User: The target is an ABM domain-containing protein from the leotiomyceta fungi, possibly just one domain of it.

Target sequence: MPEVHIIAIFTPRLGKVERVKELLIAQCREVHEKEDYALRFLVTEQIDVDVPELALFETYTSMDDTDRHLKEPHFLTMSKILAEEDLLSKKTYVARTVTTAGFDLDREFRSQ

Starting nanobody: QVQLQESGGGLVQAGGSLRLSCTVSGRTGSNYYDGWFRQAAGKGREFVAAMTSIGGSTYHTDSVKGRFTISKDSAKNTMYLQMNSLKPEDTAVYYCAHADSIFISLNPDSVDNWGQGTQVTVSS

Predicted structure:
């Protein structure tokens, strides 16, 4: 079964960027500690703008593991806080993808 | 595409109960939330409660917490809002809502599909 990537883009409300970053960094630490099936989890921040979006680049061992991640207690807690504190100005973009072709940091070319 | 049909609205005395139903068809993905918004006369649509498709997360706005309960029956493709201890300020048109996101948002602009609405009137 191929690895599955998640691309997610969070758009914080004006004045809420640091709070959203705090939550995502905490989530990243929980994922690193508790989800050995998460192969990559990068929290990145848009540069060159006043109100940055936050882009997550995630990779899981399988499609089932992406669903497993969404059921983790630390994920559910973060999701509740995002809603309760009304931290986002628009719907979070989320895509599940598989590699068609390319290379990563090792520069080993892959296709299919 | 996604179609939502509400039912169960009506007139009720303060302190009474109603259960709203929403039948949902035509979903195209597995990562979504369904929920309820309401619109009082002269106001915008206000978030009431929602439930995610995966993980079963629910969120209820503070003004209804403890009185309203969102639930679903997956076999019937039906979502419910049990409304107890109703107050005159709960009077509104209630809309069921669907969004293609696992992240619940209180903003009505994040909703992808709306039902036509059902009137709930709570008399004092």
């Amino acid at each position: 079964m191929p690895e599955v990537h998640i691309i997610a883009i969070f758009t914080p409300r004006l004045g809420k960027v640091e709070r959203v970053k705090e939550l995502l960094i905490a989530q990243c630490r929980e994922v690193h500690e508790k989800e050995d099936y998460a192969l990559r989890f990068l929290v990145t921040e848009q540069i060159d703008v006043d109100v940055p979006e936050l882009a997550l680049f995630e990779t899981y061992t399988s499609m089932d593991d992406t669903d497993r991640h969404l059921k983790e207690p630390h994920f559910l807690t973060m999701s509740k806080i995002l809603a309760e504190e009304d931290l986002l100005s628009k719907k979070t973009y989320v895509a599940r993808t598989v590699t068609t072709a390319g290379f990563d940091l090792d520069r080993e070319f892959r296709s299919q | 595409q996604v179609q939502l049909q509400e039912s169960g609205g009506g007139l009720v005395q303060a302190g009474g109960s109603l259960r709203l139903s929403c039948t949902v068809s035509g979903r195209t993905g597995s990562n979504y939330y369904d929920g309820w918004f309401r619109q009082a006369a002269g106001k915008g649509r206000e978030f009431v409660a929602a439930m995610t498709s995966i993980g079963g997360s629910t969120y209820h706005t503070d003004s209804v917490k403890g009185r309203f309960t969102i639930s679903k029956d997956s076999a019937k493709n039906t979502m419910y809002l049990q409304m107890n201890s109703l107050k005159p300020e709960d009077t509104a048109v209630y809309y069921c809502a669907h969004a293609d996101s696992i992240f619940i948002s209180l903003n009505p602009d994040s909703v992808d599909n709306w039902g036509q609405g059902t009137q709930v009137t709570v008399s004092s």

Where is the site?

Expert: It spans helical residues from L70 to E84, strand residues F10, V94 and R96, and loop residues R13, D86, K91 and T92. Numbering runs sequentially along each chain, with no antibody scheme. Every structure and binding effect here is computed from modelled interfaces, not measured. Each design is compared with the baseline, the best one so far.

User: The binder's I104, in CDR3, grazes the target's A83. Does I to R at position 104 weaken binding?

Expert: Yes, predicted binding is far weaker, and no reliable pose emerges. A long, charged side chain may fit poorly beside this small nonpolar residue.

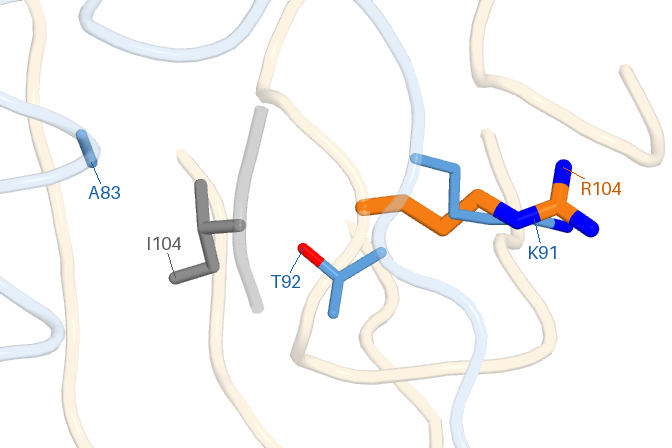
I to R at position 104 (old side chain gray, new orange), overlaid on the baseline pose near target A83, K91 and T92 (blue). Here and below, any dashes link polar atoms that lie close in one sampled model; the description keeps to bonds found in a majority of the models.

User: The binder's N31, in CDR1, brushes the target's R96, while its F103, in CDR3, rests against F10, F75, L82, T92 and V94. With N to V at position 31 and F to S at position 103, is binding tighter or looser?

Expert: Neither; it is predicted to be about the same. S103 only skims the target, but V31 meets L70 and V94, the binder's I102 reaches F75, and its S101 hydrogen bonds to T92's backbone. These gains may offset losing the ring.

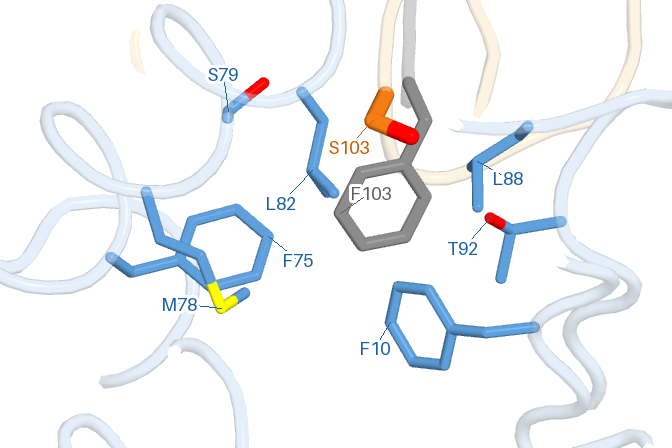
F to S at position 103, with target F10, F75, L82 and T92.

User: The binder's S57, in CDR2, lightly touches the target's L76. What's the likely effect of S to L at position 57?

Expert: Likely a large gain in binding, and this becomes the baseline. L57 lies against the target's S79 and K80, probably burying helix surface that serine cannot reach.

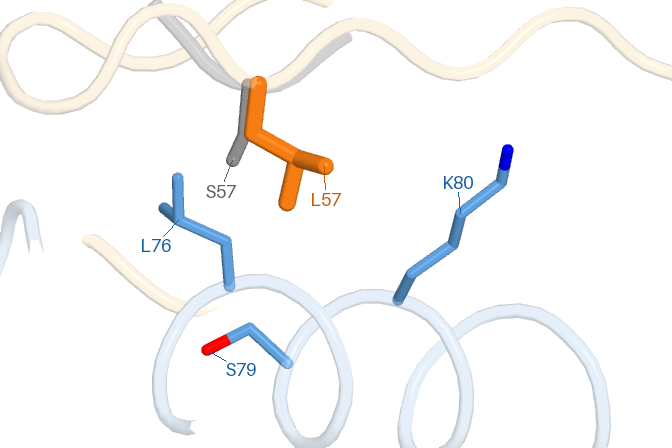
S to L at position 57, with target L76, S79 and K80.

User: The binder's N31 now skims the target's L70 and R96. Is the design improved by N to P at position 31?

Expert: It appears not; predicted binding hardly changes, so N31 stays. Proline sits closer against both residues, and the binder's G29 backbone hydrogen bonds to R96. The contacts don't explain the lack of benefit.

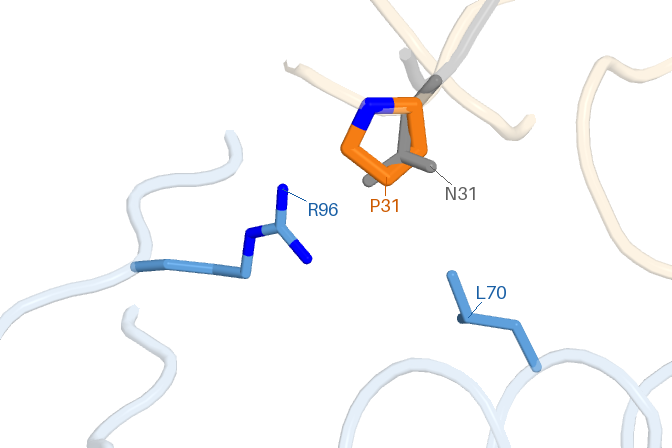
N to P at position 31, with target L70 and R96.

User: The binder's F103 contacts the target's F10, F75, L82 and T92. Does F to K at position 103 make a weaker binder?

Expert: Yes, far weaker in the prediction, with no dependable pose. Since the serine-containing design holds up, the likely problem is burying a charge among nonpolar residues.

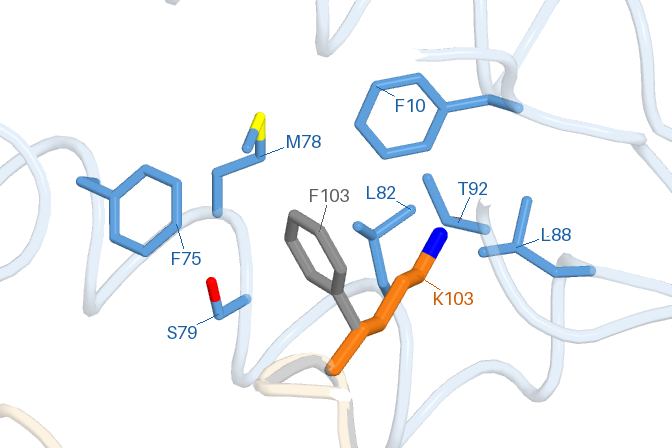
F to K at position 103, overlaid on the baseline pose near target F10, F75 and L82.

User: The binder's Y59, in CDR2, leans on the target's K80 and E84. Does Y to H at position 59 tighten or loosen binding?

Expert: It loosens predicted binding. H59 contacts A83 and E84 but leaves K80, which hydrogen bonds to the binder's T58 backbone. The smaller ring may cover this helix less well.

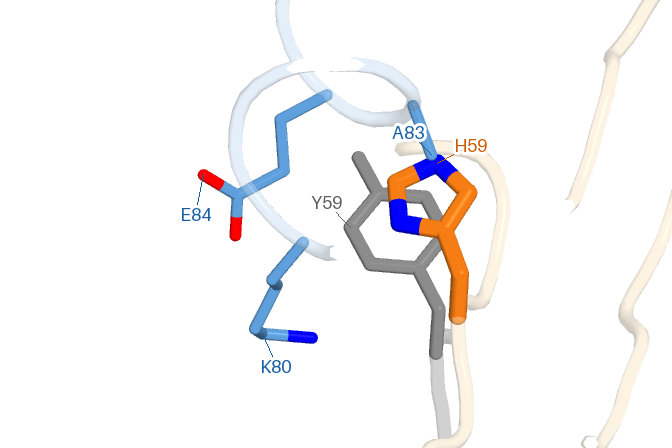
Y to H at position 59, with target K80, A83 and E84.

User: What's the likely effect of F to Y at position 103, where the binder's ring sits among the target's F10, F75, L82 and T92?

Expert: Likely no real change in binding, so F103 stays. Tyrosine keeps those contacts and adds V94, suggesting room for an uncharged hydroxyl.

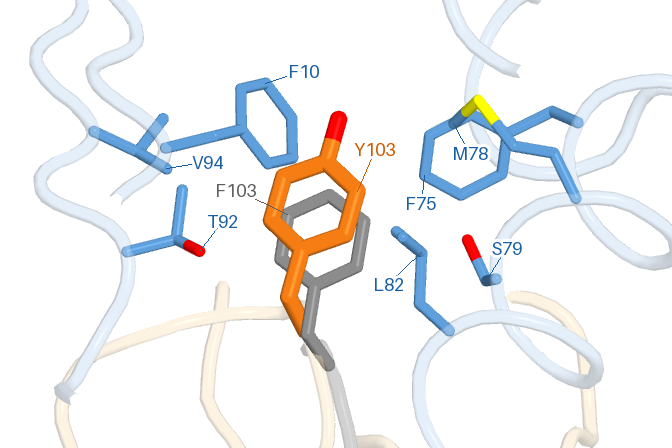
F to Y at position 103, with target F10, F75, L82, T92 and V94.

User: The binder's S30, in CDR1, grazes the target's R96. Does S to D at position 30 improve the design?

Expert: It appears not; computed binding is about level, and S30 stays. D30 makes no lasting target contact. An opposite charge nearby evidently doesn't guarantee a salt bridge.

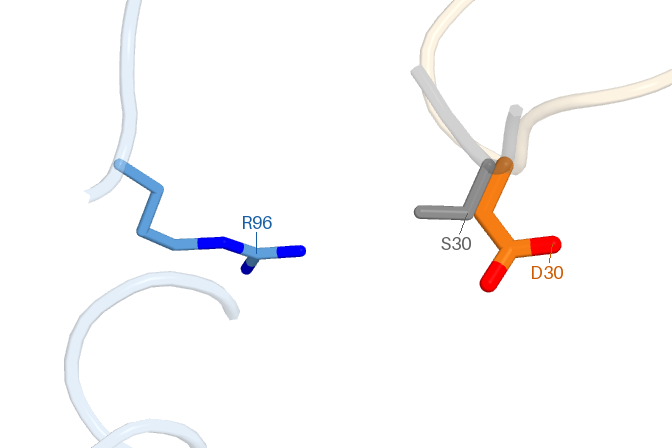
S to D at position 30, with target R96.

User: The binder's L57 rests on the target's S79 and K80, and its Y59 on K80 and E84. Do L to V at position 57 and Y to F at position 59 weaken binding?

Expert: Yes, greatly, according to the prediction. V57 contacts L76 and K80, F59 contacts A83 and E84, and the binder's I54 loses the target's D67. Shorter reach or the missing hydroxyl could be responsible; the pair doesn't separate them.

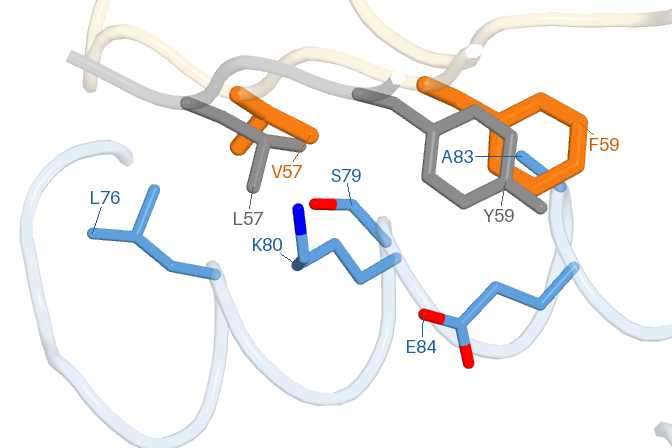
L to V at position 57 and Y to F at position 59, with target L76, S79, K80, A83 and E84.

User: In CDR3, the binder's N107 brushes the target's R13, and its S110 brushes K91. With N to R at position 107 and S to P at position 110, is binding tighter or looser?

Expert: Tighter, as modelled, and both substitutions join the baseline. R107 forms a salt bridge with the target's D86, despite the like charge of R13 nearby, and P110's backbone hydrogen bonds to K91. Either could help, and proline may also stiffen the loop.

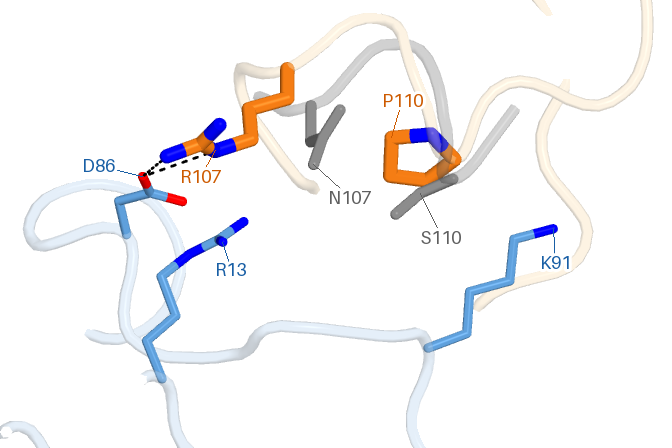
N to R at position 107 and S to P at position 110, with target R13, D86 and K91.

User: The binder's R107 now pairs with the target's D86, close to R13. What's the likely effect of R to Y at position 107?

Expert: Likely a large loss in binding. Tyrosine still contacts D86 and hydrogen bonds to it, but that apparently cannot replace the charge pairing.

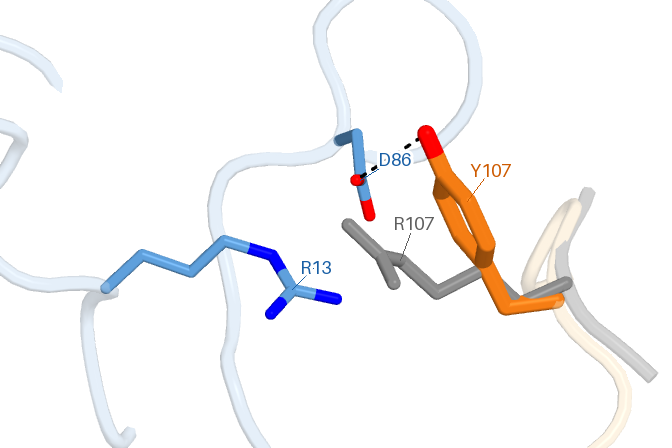
R to Y at position 107, with target R13 and D86.

User: The binder's G55, in CDR2, skims the target's L70, K71 and L76. Is the design improved by G to L at position 55?

Expert: It appears not; predicted binding worsens sharply. L55 meets K71, but the binder's L57 loses S79. Added bulk may displace the loop, or its backbone may need glycine's flexibility.

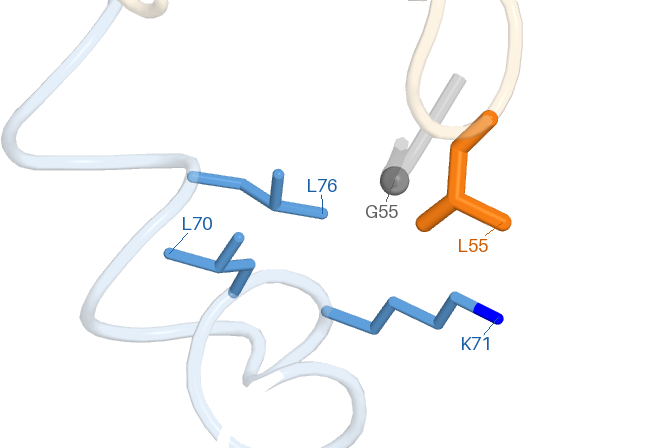
G to L at position 55, with target L70, K71 and L76.

User: The binder's Y59 lies against the target's K80 and E84. Does Y to R at position 59 weaken binding?

Expert: Yes, it is expected to be much weaker. R59 only grazes A83 and E84, forming no salt bridge, and the binder's I104 and L106 both lose A83. Tyrosine's shape seems to matter more here than a complementary charge.

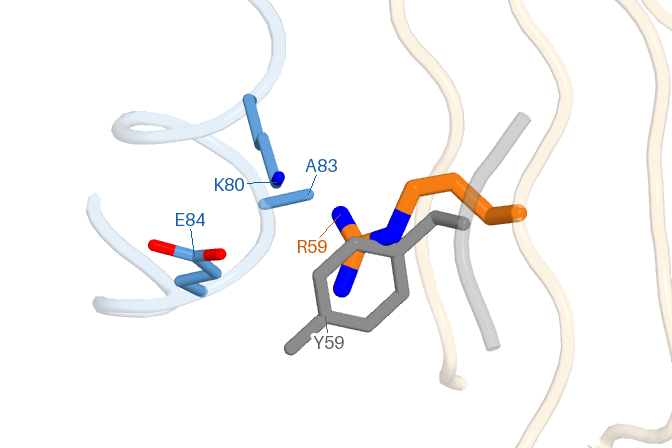
Y to R at position 59, with target K80, A83 and E84.

User: In CDR3, the binder's I104 now rests on the target's A83, and its D112 forms a salt bridge with K91. Do I to V at position 104 and D to L at position 112 tighten or loosen binding?

Expert: Predicted binding is far looser. V104 scarcely reaches A83, L112 has no stable target contact, and the binder's P110 loses its hydrogen bond to K91. The broken salt bridge is a plausible cause, though neither substitution is isolated.

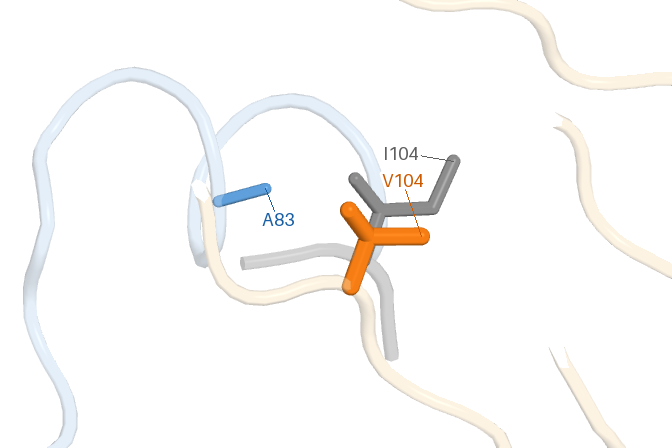
I to V at position 104, with target A83.

User: What's the likely effect of R to F at position 107, where the binder's arginine bridges to the target's D86 near R13?

Expert: Likely a large drop in binding, with no trustworthy pose. Phenylalanine offers D86 neither charge nor hydrogen bond. Alongside the tyrosine result, this suggests that these charged loops disfavor an aromatic partner.

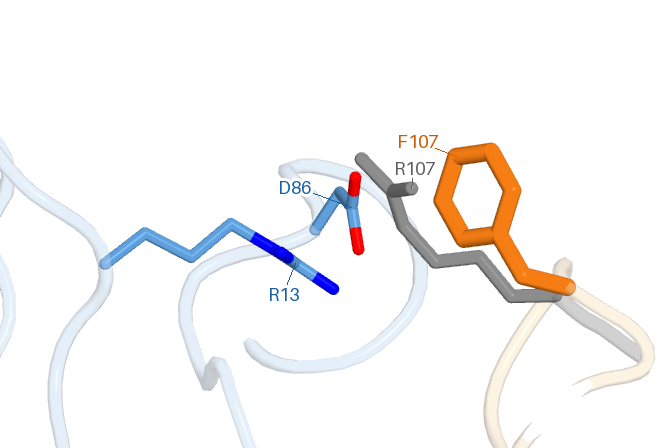
R to F at position 107, overlaid on the baseline pose near target R13 and D86.

User: The binder's D100, in CDR3, lightly touches the target's K91. Does D to Y at position 100 improve the design?

Expert: It appears not; predicted binding stays similar, and D100 remains. Y100's backbone hydrogen bonds to K91, while the binder's I104 loses A83. The acid here seems dispensable.

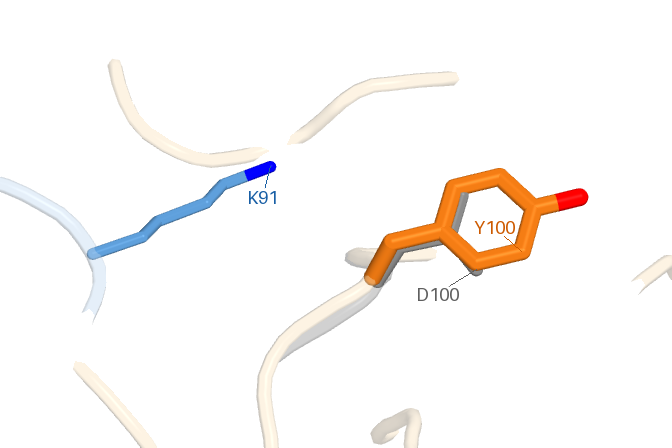
D to Y at position 100, with target K91.

User: The binder's L57 contacts the target's S79 and K80, and its I102, in CDR3, contacts F75. Do L to G at position 57 and I to R at position 102 weaken binding?

Expert: Yes, substantially, in the prediction. G57 merely brushes L76, and R102 lies against L70 and V94. Losing leucine's coverage and putting charge on a nonpolar surface could each contribute.

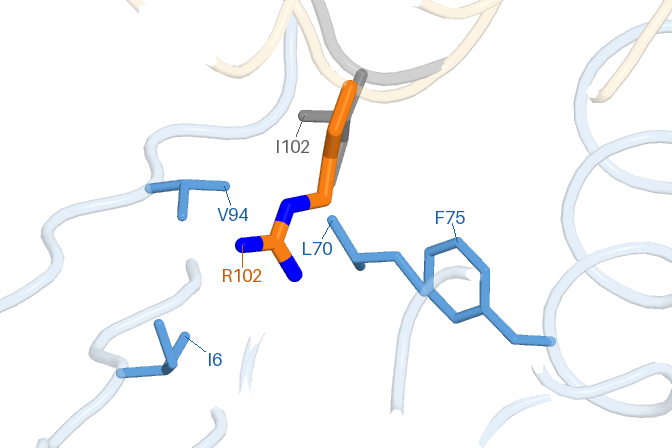
I to R at position 102, with target I6, L70, F75 and V94.

User: The binder's I54, in CDR2, rests against the target's D67, L70 and K71. With I to N at position 54, is binding tighter or looser?

Expert: Tighter, by prediction, making this the baseline. N54 stays against K71 and gains a backbone hydrogen bond to it, while the D67 and L70 contacts fall away. Asparagine may favor a loop shape that permits this bond.

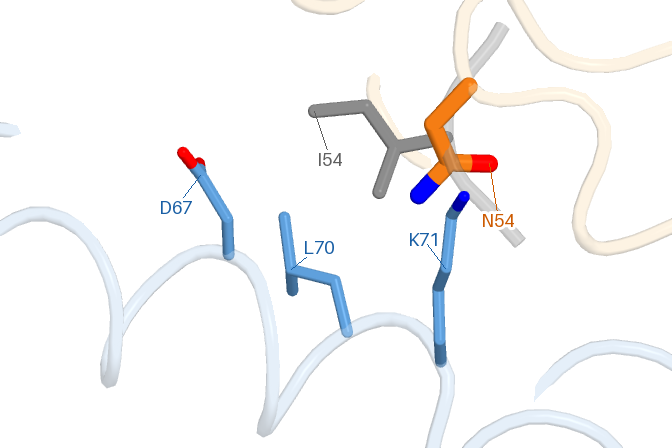
I to N at position 54, with target D67, L70 and K71.

User: Which design is best overall?

Expert: The one carrying I to N at position 54, S to L at position 57, N to R at position 107 and S to P at position 110. Its modelled interface is well defined, and it is predicted to bind far better than the starting nanobody.

Final sequence: QVQLQESGGGLVQAGGSLRLSCTVSGRTGSNYYDGWFRQAAGKGREFVAAMTSNGGLTYHTDSVKGRFTISKDSAKNTMYLQMNSLKPEDTAVYYCAHADSIFISLRPDPVDNWGQGTQVTVSS

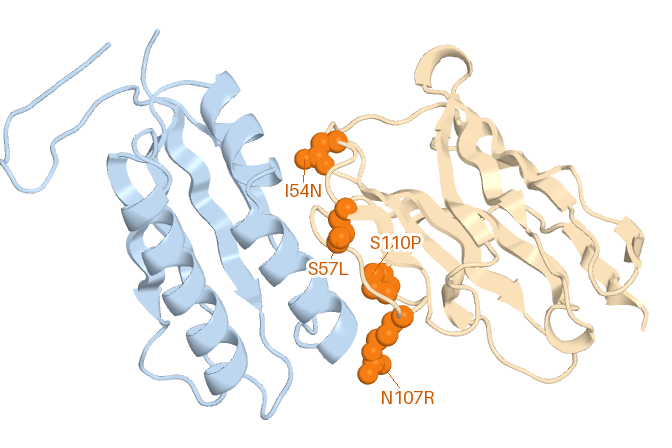
The whole final complex, with the target pale blue, the binder pale orange and side chains differing from the start as orange spheres.

User: What does this target want from a binder?

Expert: In CDR2, the predictions favor asparagine at 54 beside the target's K71, glycine at 55, leucine at 57 over S79 and K80, and tyrosine at 59, which hydrogen bonds to E84 in the final model.

In CDR3, they favor an uncharged residue at 103 against the target's F10, F75 and L82, with phenylalanine and tyrosine doing about equally well. The binder's nonpolar I102 covers L70 and V94, and its L106 covers A83. Arginine at 107 suits D86. Proline at 110 and aspartate at 112 engage K91, though neither is varied alone.

The predictions disfavor lysine at 103, arginine at 104 or 59, histidine at 59, leucine's bulk at 55 and aromatic rings at 107. The substitutions tried at binder positions 30, 31 and 100 offer little.